# Side-chain preferences of a minibinder against a PTS subunit IIB

The target is the PTS sugar transporter subunit IIB from Coriobacteriales, and the starting design is an 81-residue helical minibinder. All structures and binding outcomes described here come from computation, and none has been measured.

Target sequence: MANKRVIIACGNGVATSTVVAAKVKDYCAANGVSIDVTQCRMIELHDKADDYDLVVTTGKFSDPDIKTPCIMAISLLTGINEEPTLQKIVAALQD

Starting design: NAEVRRAKRNLRLYFALLLLEAKEAKAKGRVSKRERRYPHIAVIEAFDYVVDQLDLTDKERREVRNIAEEALRRIDDVFDN

Computed backbone of the complex, before any changes:
Amino acid sequence: MANKRVIIACGNGVATSTVVAAKVKDYCAANGVSIDVTQCRMIELHDKADDYDLVVTTGKFSDPDIKTPCIMAISLLTGINEEPTLQKIVAALQD
Amino acid sequence: NAEVRRAKRNLRLYFALLLLEAKEAKAKGRVSKRERRYPHIAVIEAFDYVVDQLDLTDKERREVRNIAEEALRRIDDVFDN
């Protein structure tokens, strides 16, 4: 019943992460997954990530202290091979 | 090639959004080294992704590189002016 919690991180602002958020929300809804989305800057992930079910980033990110799974979604910004990324996101939220 | 043409259009849009974010950050006084570095890294990562995912001819690779280089110059201009 509870929505899955997704945090989407980008560098400087909200414009790029809003594009990612819209695509993730639409794809999850089409696959029966209800999500709550929070947007943040990548520098904020260290403090916030483990409160969420999934981290989605607009670029490369690695932090060994973060337990939450992380998916890089640059495909959603380039328009190349978007579906495999969206499928990984849904799969991470369904299990 | 329609896929390459679409990728170039998406990169131009993405880079325009990065430039907009850079202008907004500067207007708010956020001009630290981190604020300046992020959009550069983002452009380079997107360029690398396109080159890695598509079988580009030498000409197509040069065209994509030119789009990335122009974006980097414009971002520098935001923070330098």

The binder's first two helices meet two neighboring patches of the target. At one, binder Glu21, Leu17 and Leu18 sit where the target's Gly11–Val14 loop turns into a helix at Ala15 and Thr16. At the other, binder Ala7, Tyr49, Val50, Gln53 and Leu54 surround target Ile80. The second helix also reaches target Arg41, Ile43 and Lys60. Each design below is made from, and compared with, the current lead, which is initially the starting design.

1. Y38K+E45D+L54F alters binder residues that lie against target Gly11 and Asn12 (Tyr38), Lys60 (Glu45) and Ile80 (Leu54). Predicted affinity is much lower. Lys38 and Asp45 only graze the target, and Phe54 stays on Ile80, while binder Asn10 loses its hold on target Thr78. Several loosened contacts probably add up.

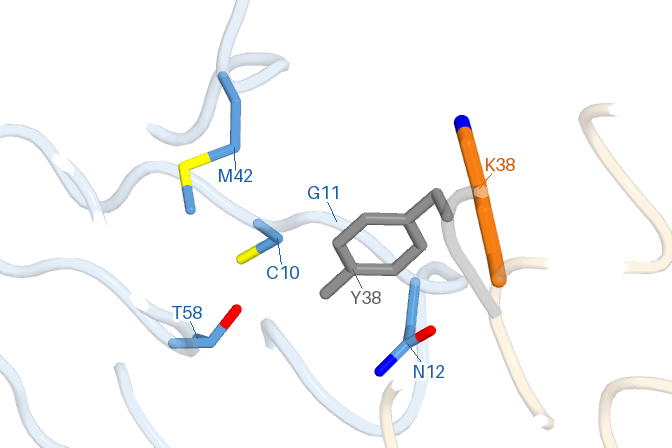
Y38K near target Gly11 and Asn12, with the old side chain in gray, the new one in orange and target residues in blue. Each close-up shows one of several predicted models, with close polar atoms joined by dashes; some don't hold up in repeat predictions, and the text doesn't count them.

2. L17F+L18F+E21V+R30M replaces the binder leucines over target Ala15 and Thr16, the glutamate hydrogen-bonded to both, and an arginine bonded to the target's Asn12 backbone. The design is expected to be a far weaker binder, and no reliable pose emerges. A carboxylate suits the exposed backbone amides at the start of a helix, so losing Glu21 is a plausible cause, as is crowding by the phenylalanines.

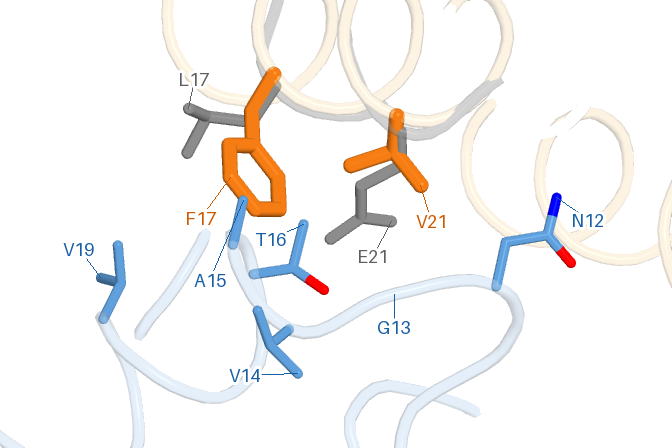
E21V and L17F laid onto the earlier design's pose, near target Gly13, Ala15 and Thr16.

3. Y49M removes a binder ring that covers target Ile74, Ser75, Thr78 and Ile80, with a hydrogen bond to the Ile80 backbone. The mutation is predicted to destabilize the complex. Methionine reaches the same residues but loses the bond, suggesting that this site rewards tyrosine's shape and hydroxyl together.

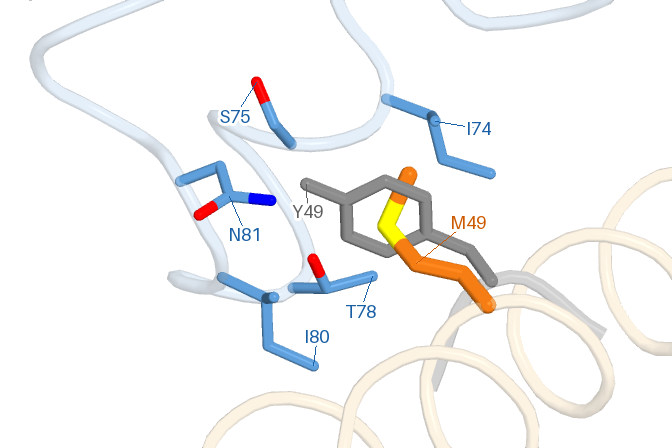
Y49M beside target Ile74, Ser75, Thr78 and Ile80.

4. R34A+E35A+Y38Q+E45L changes the binder's contacts with target Ile43, Arg41, the Gly11–Asn12 loop and Lys60, respectively. Predicted affinity falls. Gln38 finds target Met42 and Leu45 finds Gly59 and Met72, but Ala34 hardly reaches Ile43 and the salt bridge to Arg41 is gone. The two alanines may leave too little surface here, though neither is tested alone.

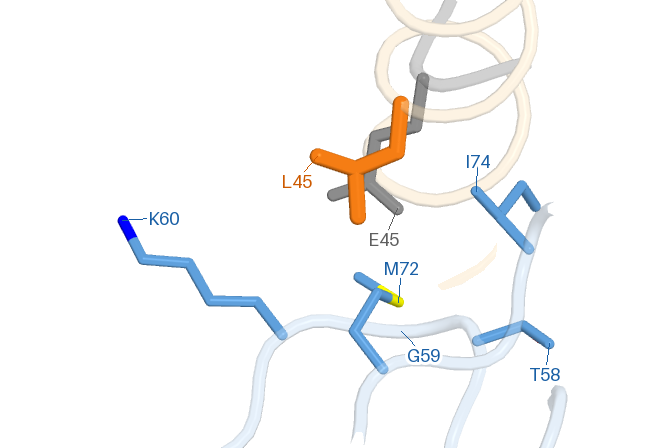
E45L near target Gly59, Lys60 and Met72.

5. In Y14S, the binder residue replaced spans target Thr16 and Leu77. A weaker binder is expected. Serine hydrogen-bonds to the Leu77 backbone but is too short to bridge the two patches, and the new bond apparently does not repay the lost ring.

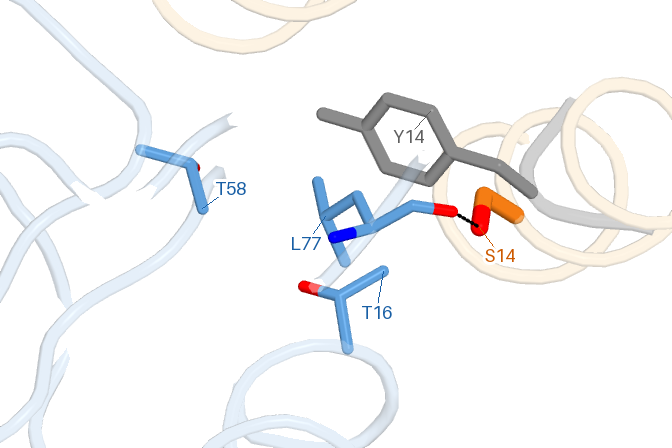
Y14S with target Thr16, Thr58 and Leu77.

6. A7M+R34L+L54F changes binder Ala7 and Leu54, both against target Ile80, and Arg34, against target Ile43. The combination is predicted to destabilize the complex severely. Met7 and Phe54 still touch Ile80, but binder Val50 loses both it and Thr78, and Leu34 scarcely meets Ile43. Enlarging two side chains around Ile80 may overfill the site.

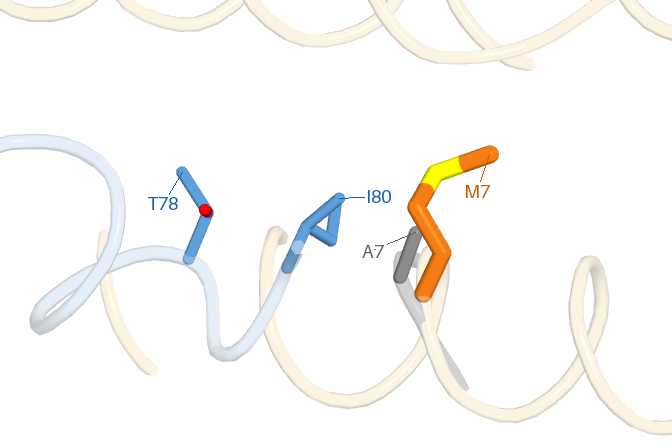
A7M beside target Thr78 and Ile80.

7. R34A+Y38Q+E45D+N66D revisits the binder residues facing target Ile43, the Gly11–Asn12 loop and Lys60, and changes Asn66, which has no lasting contact. Predicted affinity is lower. Asp45 keeps the Lys60 backbone bond and Gln38 touches Asn12, but Ala34 leaves the interface. Its lost contact with Ile43 may contribute.

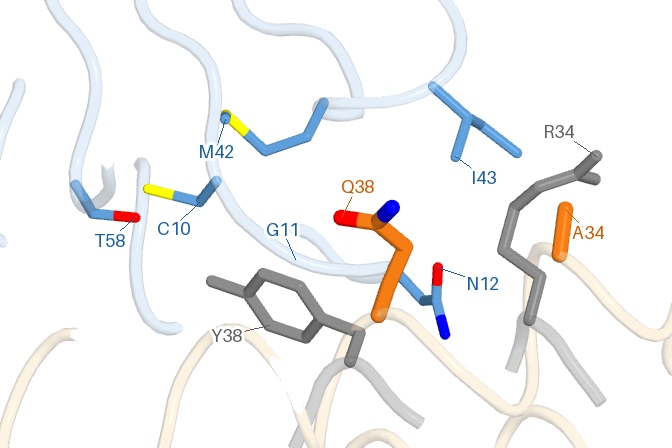
Y38Q and R34A near target Asn12, Met42 and Ile43.

8. Y14K+L17I+P39E+E45W replaces binder residues touching target Thr16 and Leu77 (Tyr14), Ala15 and Thr16 (Leu17), Asn12 (Pro39, faintly) and Lys60 (Glu45). A far weaker binder is expected, with no dependable placement on the target. Losing the Tyr14 ring was already unfavorable, but there are no contacts from which to judge the other mutations.

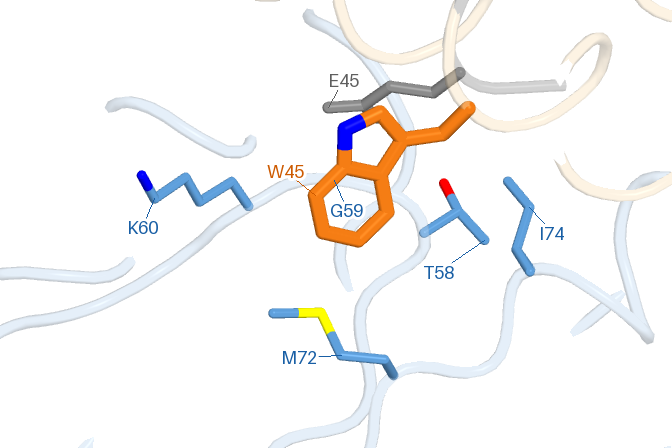
E45W with target Gly59, Lys60, Met72 and Ile74.

9. A7I enlarges a small binder side chain resting against target Ile80. It is predicted to stabilize the complex, and the design becomes the current lead. Ile7 covers target Gly79 as well as Ile80, while binder Arg6 gains a hydrogen bond to the Gly79 backbone and Tyr49 gains one to target Asn81. The branched side chain probably fills spare room and settles its neighbors against this loop.

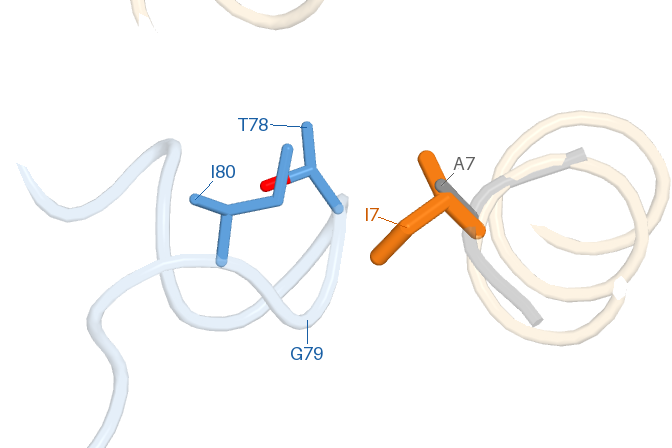
A7I beside target Thr78, Gly79 and Ile80.

10. Y38Q alone replaces a binder ring that now rests on target Gly11. Predicted affinity is essentially unchanged, and the current lead stays. Glutamine keeps the Gly11 contact, so the ring appears dispensable, and this mutation is unlikely to explain the losses in designs 4 and 7 by itself.

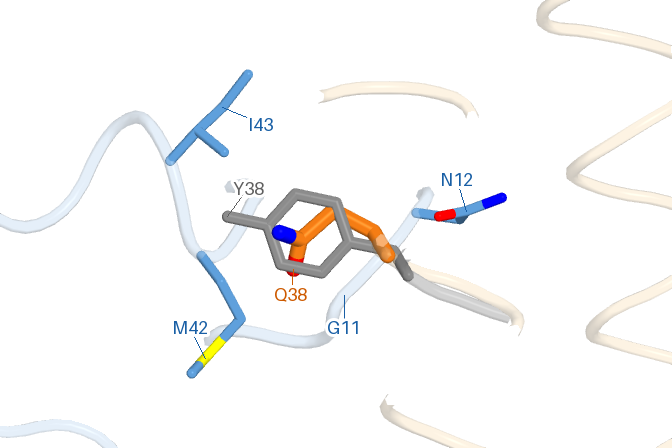
Y38Q near target Gly11, Asn12 and Met42.

11. L17M+E35D+E45Q+A46R changes the binder's contacts with target Ala15 and Thr16, Arg41 and Asn12, and Lys60, along with an alanine that brushes Ile74 and Thr78. Predicted affinity drops sharply, and the pose is uncertain. A long, charged Arg46 may not fit beside target Ile74, although this cannot be separated from the other changes.

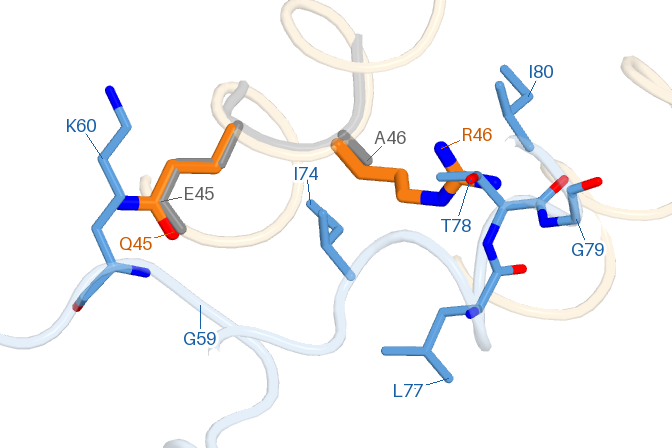
E45Q and A46R laid onto the earlier design's pose, near target Lys60, Ile74 and Thr78.

12. E21S+Y38L+E45R replaces binder Glu21, hydrogen-bonded to target Ala15 and Thr16, together with Tyr38 on target Gly11 and Glu45 on target Lys60. The mutations are predicted to destabilize the complex strongly. Leu38 and Arg45 still find the target, but Ser21 makes none of the glutamate's bonds. Serine is probably too short to cap the helix, and Arg45 also brings a like charge toward Lys60.

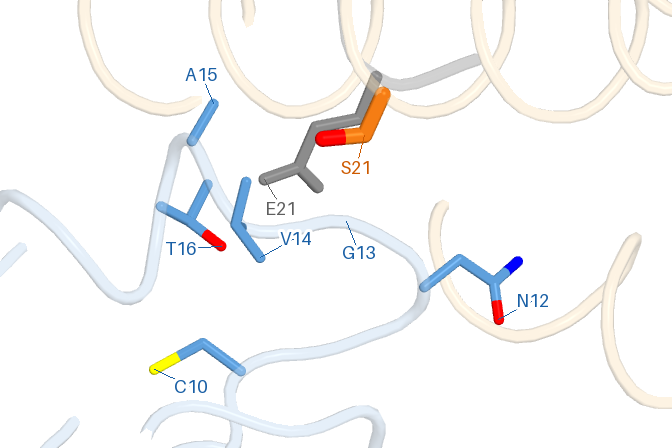
E21S near target Gly13, Ala15 and Thr16.

13. I7N+Y14M+Y49F alters binder residues on target Gly79 and Ile80, on Thr16 and Leu77, and on the patch from Ile74 to Asn81. This design is expected to be a much weaker binder. Asn7 loses Gly79, Met14 shifts away from Thr16, and Phe49, lacking a hydroxyl, bonds to neither Ile80 nor Asn81. Binder Arg6 and Asn10 lose their backbone bonds too, suggesting that the whole patch loosens.

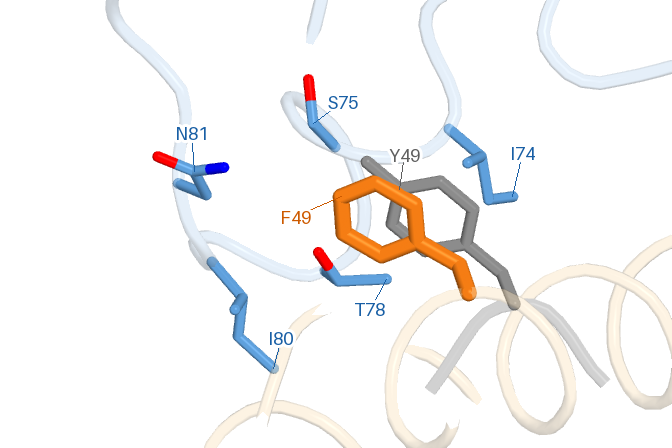
Y49F beside target Ile74, Ile80 and Asn81.

14. Y38Q+I41S+E45L+A71G changes the binder's contacts with target Gly11 and Lys60, plus two positions with no persistent contact. Predicted affinity stays about level, and the design is not carried forward. Gln38 bonds to the target's Cys10 backbone, while Leu45 lies against target Gly59, Met72 and Ile74. Nonpolar contact seems able to stand in for the Lys60 bond.

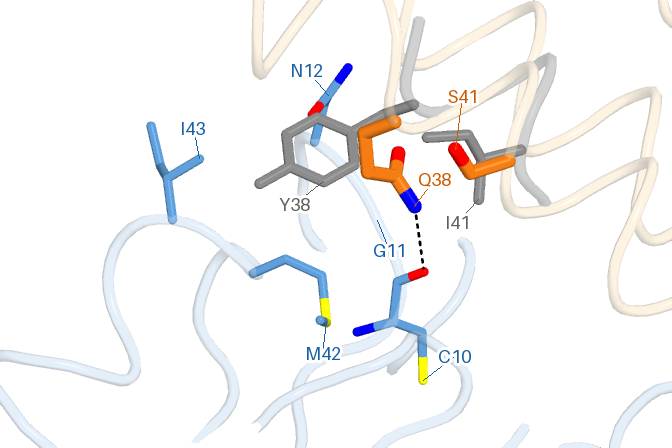
Y38Q and I41S near target Cys10, Gly11 and Met42.

15. I7L+P39I+Y49W+Q53Y replaces three binder residues around target Ile80, of which Tyr49 and Gln53 also bond to Asn81, and a proline that grazes target Asn12. Predicted affinity is far lower. Leu7 moves to target Thr78 and Trp49 loses the tyrosine's hydrogen bonds, although Tyr53 keeps its bond to Asn81. Binder Leu17 and Leu18 also lose contacts, so the larger rings may shift the binder.

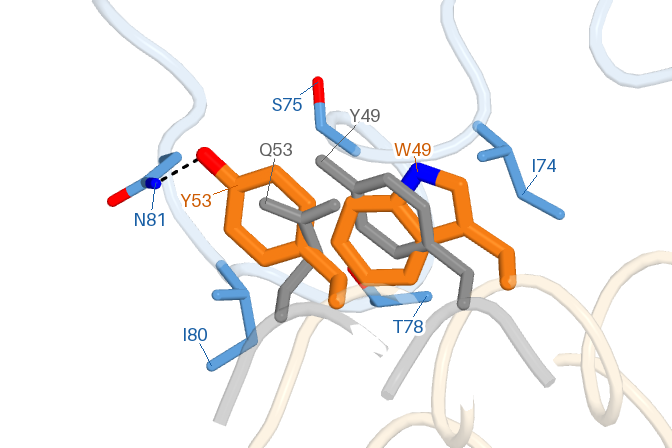
Y49W and Q53Y near target Thr78, Ile80 and Asn81.

16. L11I+L17D+R34Y+L54Q changes binder residues at target Thr78 (a slight contact), Ala15 and Thr16, Ile43, and Ile80, in that order. The complex is predicted to be destabilized. Ile11 meets Thr78 more fully, but Asp17 loses Thr16, Tyr34 turns to target Gly11 and Gln54 hardly touches Ile80. Polar groups likely make poor substitutes for the two leucines at 17 and 54.

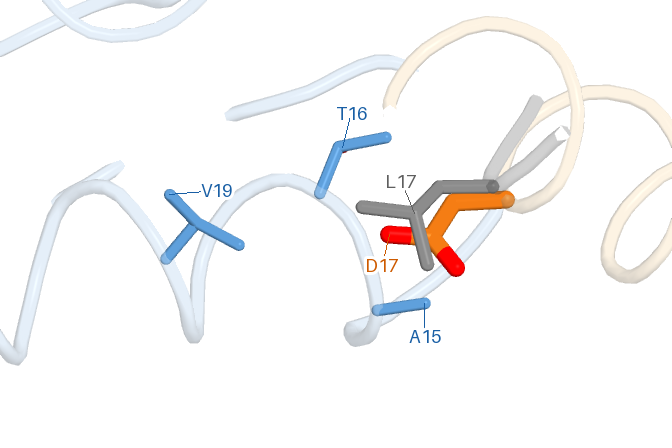
L17D beside target Ala15, Thr16 and Val19.

17. I7V+E35A+E45L alters the binder's cover of target Gly79 and Ile80, its salt bridge to Arg41 and its bond to Lys60. The design is expected to be a weaker binder. Val7 no longer reaches Gly79, Ala35 keeps only its backbone bond to target Asn12, and Leu45 makes glancing contacts. Shortening residue 7 may undo part of the gain from isoleucine.

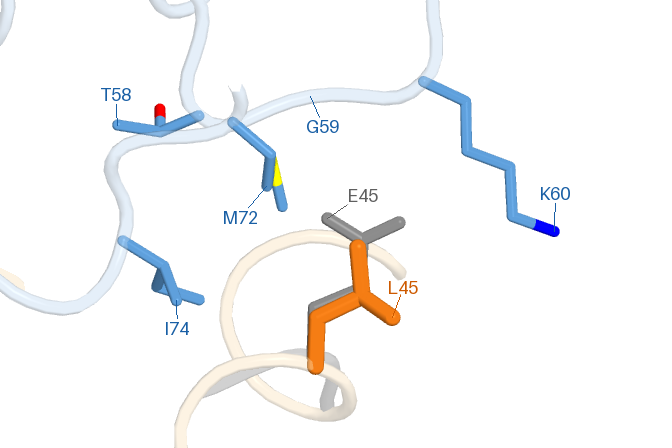
E45L with target Thr58, Met72 and Ile74.

18. E35T+Y38Q+P39A replaces the binder's salt-bridge partner for target Arg41, its ring on Gly11 and its proline near Asn12. Predicted affinity is higher, and this design becomes the current lead. Thr35 keeps the backbone bond to Asn12 without the salt bridge, and Gln38 and Ala39 touch the target only lightly. The contacts do not explain the gain, though removing a proline may favor the second helix.

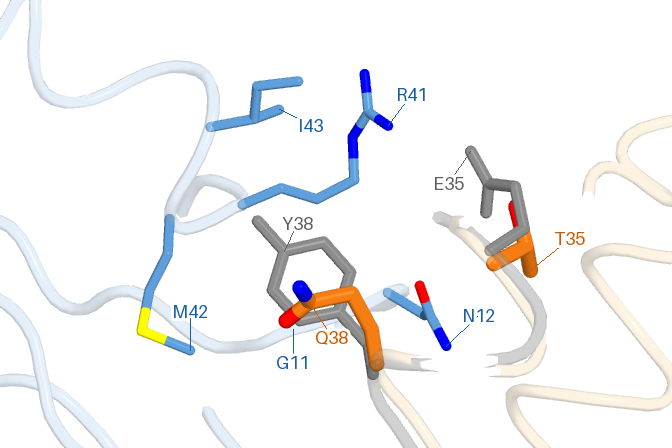
Y38Q and E35T near target Asn12, Arg41 and Met42.

19. L19V+A42D+E45Y+E70R changes binder Glu45, bonded to the target's Lys60 backbone, and three residues without lasting contacts. The mutations are predicted to stabilize the complex and are carried forward. Tyr45 lies across target Gly59, Lys60 and Ile74, Asp42 brushes the target, and binder Tyr14 now reaches Ile74. The broad ring is a plausible source of the gain, but it is not tested alone.

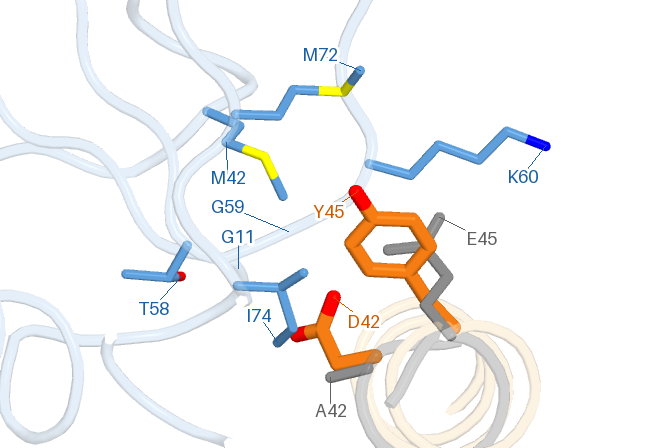
E45Y and A42D near target Met42, Gly59, Lys60 and Ile74.

Design 19 is the best overall, carrying A7I+L19V+E35T+Y38Q+P39A+A42D+E45Y+E70R. Its modelled interface is confident, and its predicted affinity is far higher than that of the starting design.

Final design: NAEVRRIKRNLRLYFALLVLEAKEAKAKGRVSKRTRRQAHIDVIYAFDYVVDQLDLTDKERREVRNIAERALRRIDDVFDN

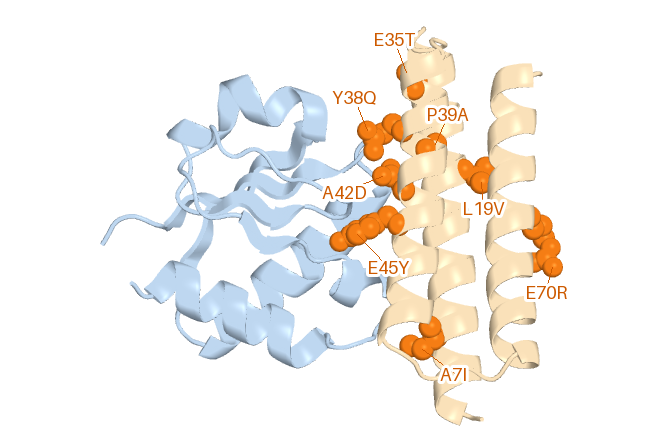
The final complex, with the target in pale blue, the binder in pale orange and side chains that differ from the start as orange spheres.

The predictions favor a binder that holds both patches of this target. Around target Ile80, they favor isoleucine at binder position 7 and a tyrosine at 49 that can both cover the surface and hydrogen-bond, supported by Asn10, Val50, Gln53 and Leu54. At target Ala15 and Thr16, they favor a glutamate at binder position 21 flanked by Leu17 and Leu18, although these are only ever changed alongside other residues. Binder Tyr14 links the patches, and serine cannot replace it.

The binder's second helix is more tolerant. Position 38 accepts glutamine, position 35 can do without its salt bridge, and position 45 accommodates a tyrosine over target Gly59 and Ile74. Every design that replaces binder Arg34, beside target Ile43, has lower predicted affinity, though none isolates it. The predictions argue against removing the Glu21 carboxylate or the Tyr49 hydroxyl, making the interface leucines polar, and crowding several larger side chains around target Ile80.